User: The target is a YopX protein domain-containing protein from Chryseobacterium. How does this 94-residue minibinder sit on it?

Target: MDDLYRYEDFQVGTKVFLDHEYGIIVNVKFHENSTVVRWDTSLENDFEDWSGMWGSFVQIGGHIIDPNYRFKYINDDGTLKDF

Starting design: SIAEYQRQIEALKRQIREMLDNFESDDGEIMAELRRLAERWFAGEIPDAEKRRLLLSLLERASPATHGHVLDVAVLLMLITRLERKIELERAEQ

Backbone model:
Amino acid sequence: MDDLYRYEDFQVGTKVFLDHEYGIIVNVKFHENSTVVRWDTSLENDFEDWSGMWGSFVQIGGHIIDPNYRFKYINDDGTLKDF
Amino acid sequence: SIAEYQRQIEALKRQIREMLDNFESDDGEIMAELRRLAERWFAGEIPDAEKRRLLLSLLERASPATHGHVLDVAVLLMLITRLERKIELERAEQ
Repeated sequence: MDDLYRYEDFQVGTKVFLDHEYGIIVNVKFHENSTVVRWDTSLENDFEDWSGMWGSFVQIGGHIIDPNYRFKYINDDGTLKDF
Repeated sequence: SIAEYQRQIEALKRQIREMLDNFESDDGEIMAELRRLAERWFAGEIPDAEKRRLLLSLLERASPATHGHVLDVAVLLMLITRLERKIELERAEQ
């Protein structure tokens, strides 16, 4: 599982999928190298922090998807679309 | 469905408690901290902003032999939070 991906594959801007959900990795302001997934949902602050645990993310079925995937609710910078 | 997500959460809680009861570890202090963290997590007492920090602190301090046990429980704790999010989303859509 871990040899399919390396930790450096999970960078800001990487689009991911886990358990029927699509998301994008973004930075959080309180850590210079902290990376979190912003899930493609209508919730204002739907973040999930897998930093230090990306191997586990993959082990449970998470994977990297096409960088051209178009989100329903969020922009590619993780902010909510203007509705 | 919300009921199905709730059943999955309860199953995960049982699984975590069973794992904690059956792990053999050379680091009883870390395992006791993990059990306390898990019970606070089940009770909704951990702010979302603290969850990763607390898990990573345990992982950093665990011996090599205990690290895998902590990681297995941490993943299941994160799955509980994910299911709680799914319930929140479904309720917001009702």

Reply: All structures and binding verdicts here come from computation, not measurement. On the binder's helix 3, R52 forms a salt bridge with target D49 and lies against S51, while binder L56 and L59 meet target G52 and M53, respectively. On helix 4, M78 rests on target W50 and M53. Further along, binder R82, R85 and K86 face an acidic patch made of target D19, E21, D46 and E48, and binder L89 touches target T41 and L43.

User: What happens if the binder takes A to V at position 74 and R to K at position 85?

Reply: A74 grazes target M53, while R85 pairs with target E21 and D46 and leans on W39. This variant is expected to be a weaker binder than the start. V74 finds no stable contact, and K85 keeps the salt bridges but trades target W39 for L43. Binder K86 also loses its salt bridge to target E21. Lysine may fit less well than arginine, though either swap could be responsible.

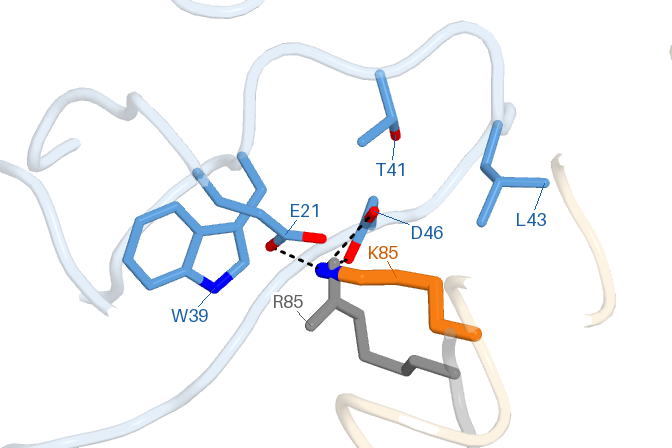
R to K at position 85, with the old side chain gray, the new one orange, and target E21, W39, L43 and D46 in blue. Dashes in these pictures mark polar contacts in a single prediction; a bond that most other predictions lack is treated as absent in the text.

User: What about R to M at position 82?

Reply: R82 forms salt bridges with target E21 and E48 and lies against L18. A much weaker binder is expected. No reliable placement on the target emerges, probably because neutral methionine cannot pair with those acids.

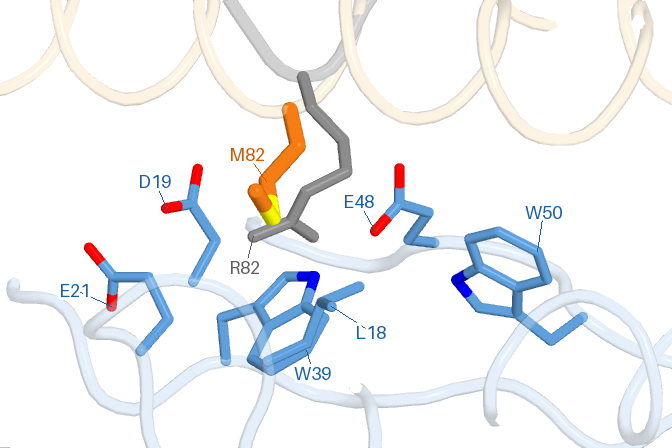
R to M at position 82, with target L18, E21 and E48.

User: And A to M at position 74 with R to H at position 82?

Reply: A74 skims target M53, and R82 links target E21 and E48. This variant is also expected to bind much more weakly, and its position on the target is uncertain. Histidine is shorter than arginine and mostly uncharged, a plausible cause, but the swaps are not separated here.

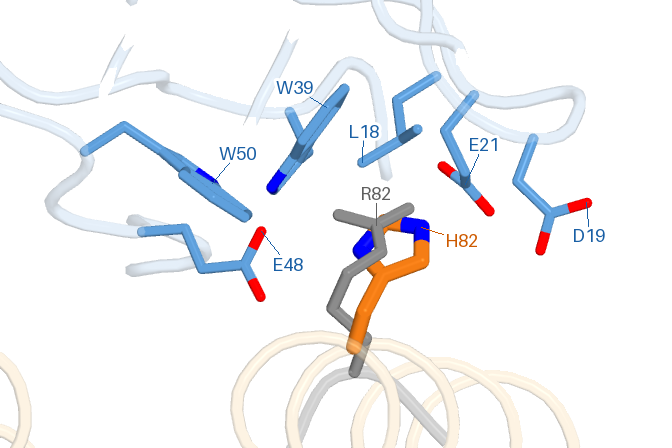
R to H at position 82, with target L18, E21 and E48.

User: How does V to F at position 75 fare?

Reply: V75, on helix 4, only brushes target M53, S56 and I60. The variant is expected to be a weaker binder. F75 presses against those residues, but binder R82 loses its salt bridge to target E21, and binder L59 leaves target M53. The rigid ring may fill the space at the cost of shifting the binder.

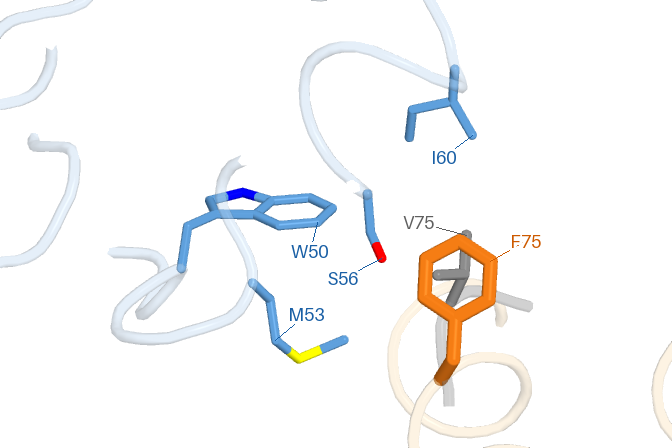
V to F at position 75, with target W50, M53, S56 and I60.

User: And V to L at position 75?

Reply: Again the swap replaces a valine that scarcely reaches target M53, S56 and I60. Here a stronger binder is expected, and it becomes the working design. L75 nestles against target W50, S56 and I60, while target M53 gains binder A74 and loses binder L59. Leucine seems to supply the reach valine lacks without the bulk of phenylalanine.

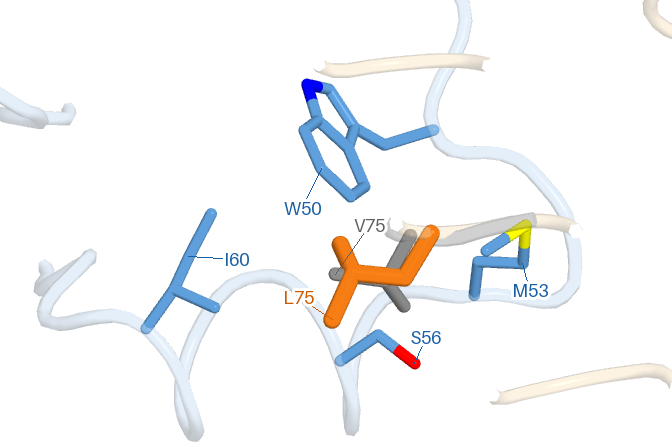
V to L at position 75, with target W50, M53, S56 and I60.

User: What does R to Y at position 52 do?

Reply: In the working design, R52 pairs with the charge of target D49 and hydrogen-bonds to the backbone of D49 and S51. The swap is expected to weaken binding. Y52 merely rests on target D49, suggesting that the large ring offers little in return for the lost polar contacts.

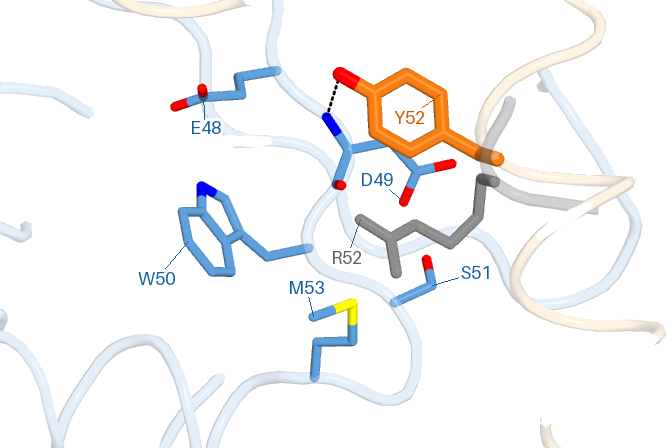
R to Y at position 52, with target D49, W50 and S51.

User: What about E to Q at position 88?

Reply: E88, on helix 4, has no lasting contact with the target. Predicted binding is about the same, so the swap is not kept. Q88 has no partner either, which probably explains the indifference, although binder R52 loses its hydrogen bonds to the target backbone.

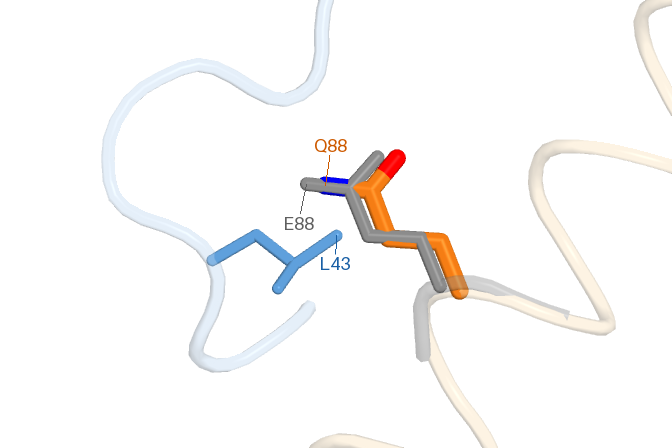
E to Q at position 88, with target L43.

User: And L to Y at position 59?

Reply: L59 now only grazes target M53. The result is expected to be a weaker binder. Y59 makes no stable contact, binder L71 loses target M53, and binder R52 loses its hydrogen bond to the backbone of target D49. The larger side chain may disturb its neighbors while adding nothing.

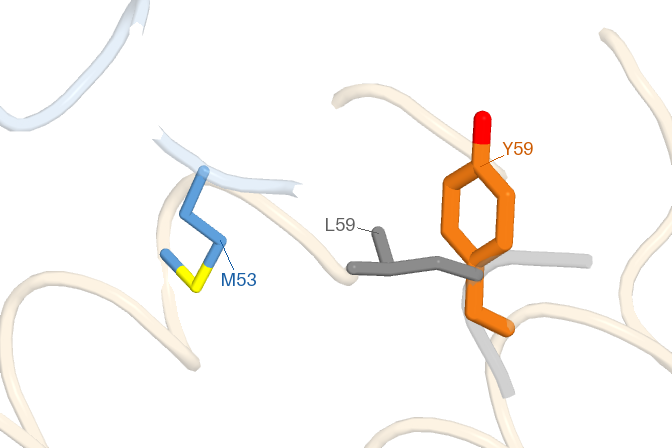
L to Y at position 59, with target M53.

User: How about R to A at position 82?

Reply: R82 still touches target L18 and pairs with E21 and E48. With alanine, the design is expected to be a far weaker binder. It sits differently on the target, and A82 has no lasting partner. Together with the methionine and histidine variants, this suggests that a long, positive side chain here anchors the arrangement.

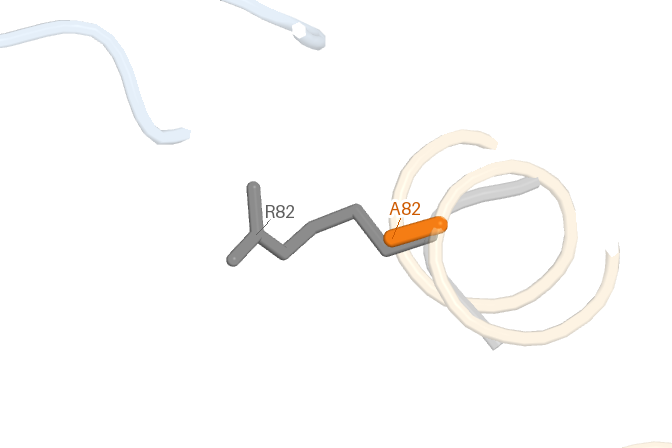
R to A at position 82, with the old binder laid onto the new pose and no target residue near enough to draw.

User: What comes of L to H at position 71?

Reply: L71, on helix 4, lies against target M53. Weaker binding is expected. H71 hydrogen-bonds to target S56 and binder L56 meets target G52, but binder A74 loses target M53 and binder R52 loses its backbone hydrogen bonds. The new polar contact apparently does not repay those losses and the missing leucine.

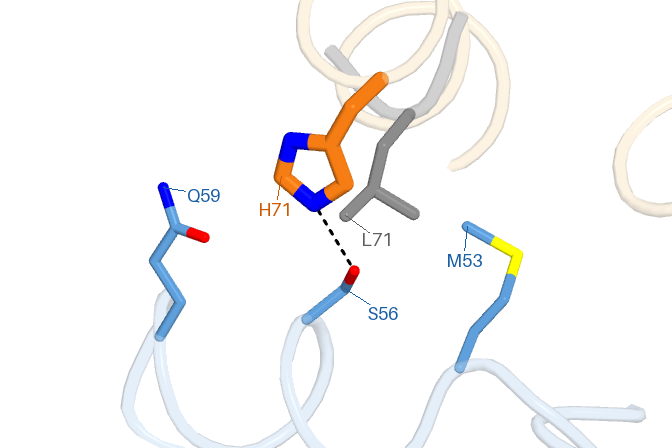
L to H at position 71, with target M53, S56 and Q59.

User: What about R to Y at position 85 with L to M at position 89?

Reply: R85 pairs with target E21 and D46 beside W39, and L89 touches target L43. The variant is expected to be a much weaker binder, with no dependable bound arrangement. Removing a positive charge that faces the acidic patch is the likelier cause, though the swap at 89 may contribute.

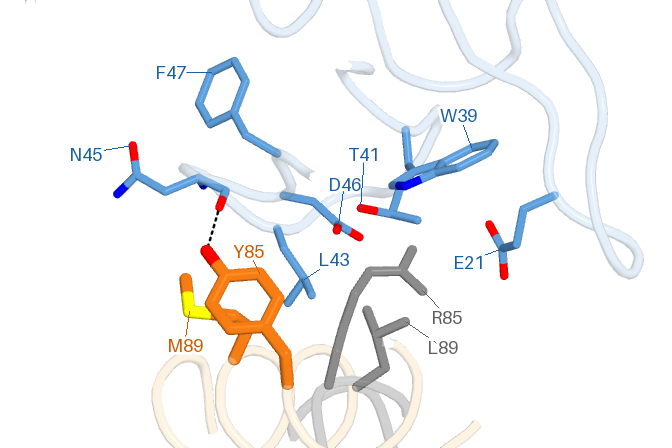
R to Y at position 85 and L to M at position 89, with target E21, W39, L43 and D46.

User: And A to M at position 74 on its own?

Reply: A74 sits against target M53. A weaker binder is expected. M74 keeps that contact but binder L71 loses it, so the longer side chain may crowd its neighbor. The drop is smaller than when this swap accompanies histidine at 82, which points to histidine as the larger problem there, although the backgrounds differ.

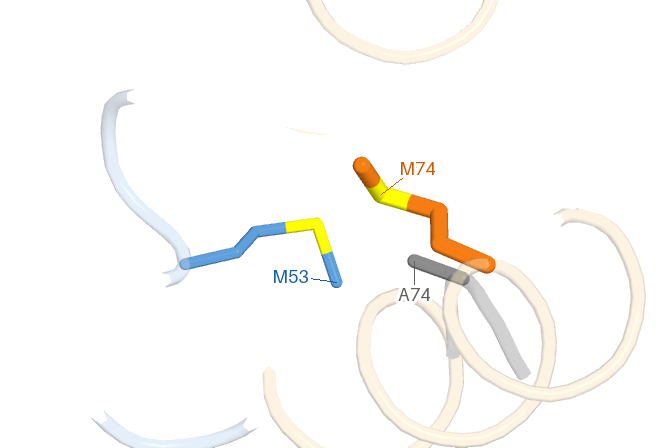
A to M at position 74, with target M53.

User: What does M to Q at position 78 do?

Reply: M78 rests on target W50 and M53. This variant is expected to be a stronger binder, so Q78 joins L75 in the working design. It stays against target W50 and hydrogen-bonds to the backbone of D49, while binder R52 also reaches target W50. Glutamine is similar in length to methionine, and its amide probably helps by satisfying a backbone group.

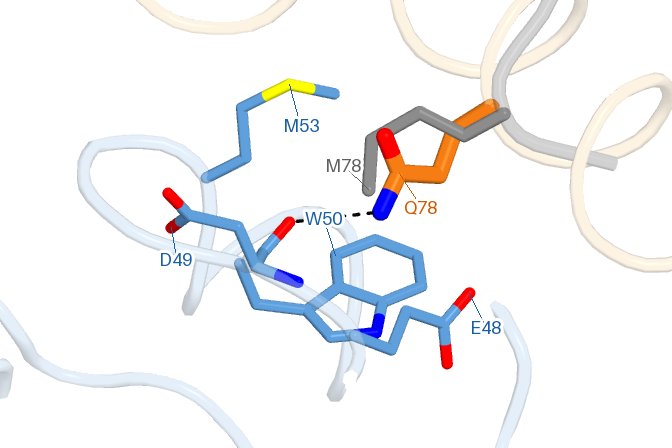
M to Q at position 78, with target D49, W50 and M53.

User: How about R to V at position 52 with L to N at position 83?

Reply: R52 touches target D49, W50 and S51, with a salt bridge and backbone hydrogen bonds, while L83 on helix 4 has no regular target partner. The pair is expected to make a stronger binder, and both swaps enter the working design. V52 touches target D49 and S51 without the polar bonds, and N83 remains unengaged. Binder L56 settles onto target S51 and G52, and binder Q78 reaches target M53. A smaller residue at 52 may let the helices sit closer to the target, but this variant cannot assign the credit.

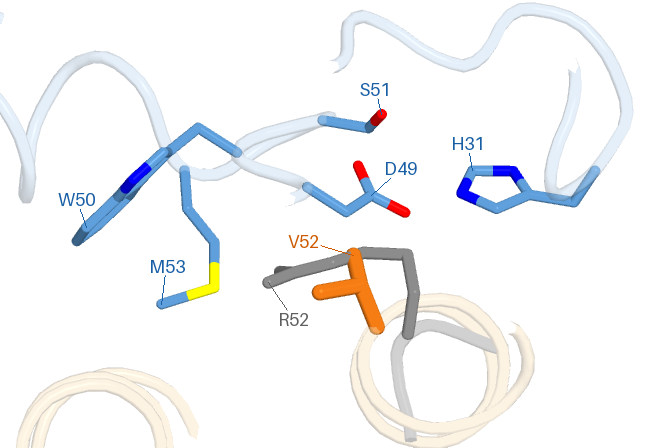
R to V at position 52, with target D49, W50 and S51.

User: What happens with A to S at position 92?

Reply: A92, near the end of helix 4, makes only glancing contact with target L43. The variant is expected to bind about equally well, and alanine stays. S92 brushes the same residue just as lightly, so the added hydroxyl probably has little to work with at this edge of the interface.

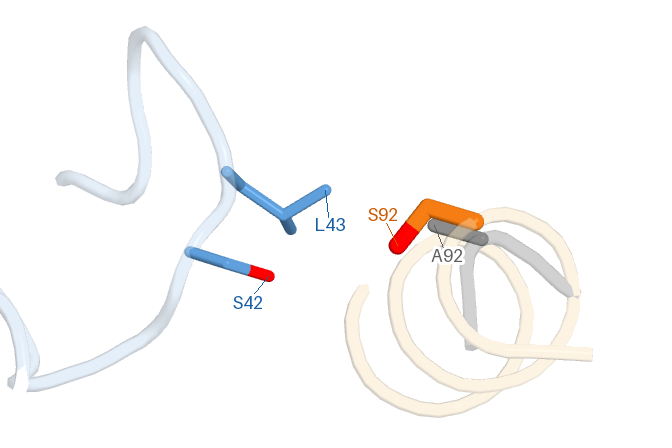
A to S at position 92, with target S42 and L43.

User: And V to N at position 52 with N to L at position 83?

Reply: V52 lies against target D49 and S51, and binder N83 has no steady partner. Binding is expected to be essentially unchanged, so the working design keeps V52 and N83. N52 retains those contacts and hydrogen-bonds to target H31 and the S51 backbone, while binder Q78 loses target M53. L83 stays unengaged. Since leucine returns without evident cost, compactness at 52 may matter more than the residue at 83, though neither swap is tested alone.

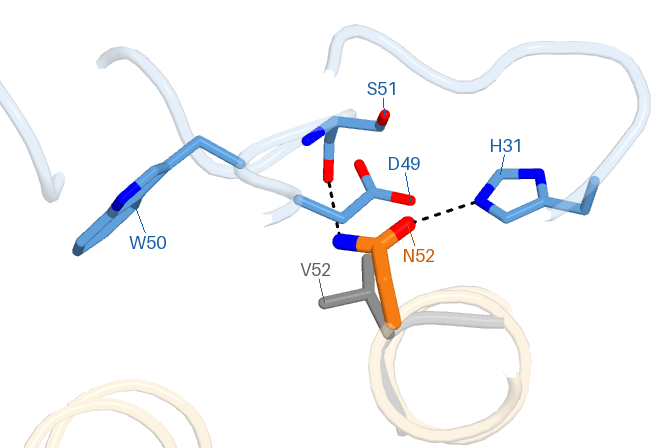
V to N at position 52, with target H31, D49, W50 and S51.

User: Which design comes out best overall?

Reply: It is the working design carrying V to L at position 75, M to Q at position 78, R to V at position 52 and L to N at position 83. It is expected to be a far stronger binder than the start, and its interface is predicted with confidence.

Final design: SIAEYQRQIEALKRQIREMLDNFESDDGEIMAELRRLAERWFAGEIPDAEKVRLLLSLLERASPATHGHVLDVALLLQLITRNERKIELERAEQ

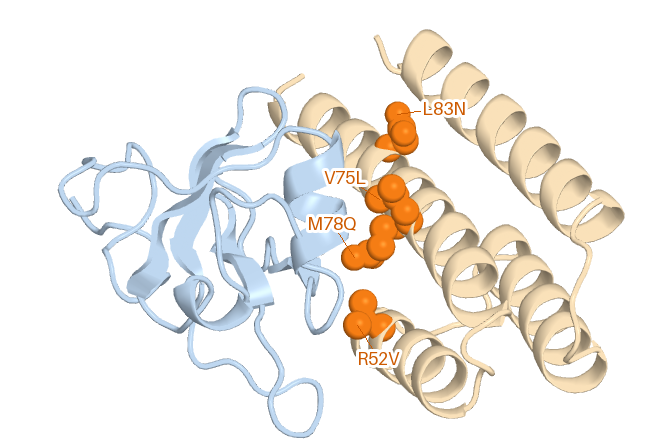
The whole final complex, with the target pale blue, the binder pale orange, and the side chains that differ from the start as orange spheres.

User: What does this target want from a binder?

Reply: The predictions favor long, positive side chains facing the acidic patch: binder R82 with target E21 and E48, binder R85 with target E21 and D46, and binder K86 with target D19 and E21. They also favor leucine at 75 against target W50, S56 and I60, and glutamine at 78 to bond with the backbone of target D49. Around target M53, they prefer leucine at 71 and a small alanine at 74. A compact valine or asparagine appears to suit position 52, while the swaps at 88 and 92 make little difference.

The main thing to avoid is losing the positive charge at 82 or 85, since every variant that does so is predicted to bind far more weakly. The predictions also disfavor the aromatic rings tried at 52, 59, 71 and 75, and extra bulk at 74.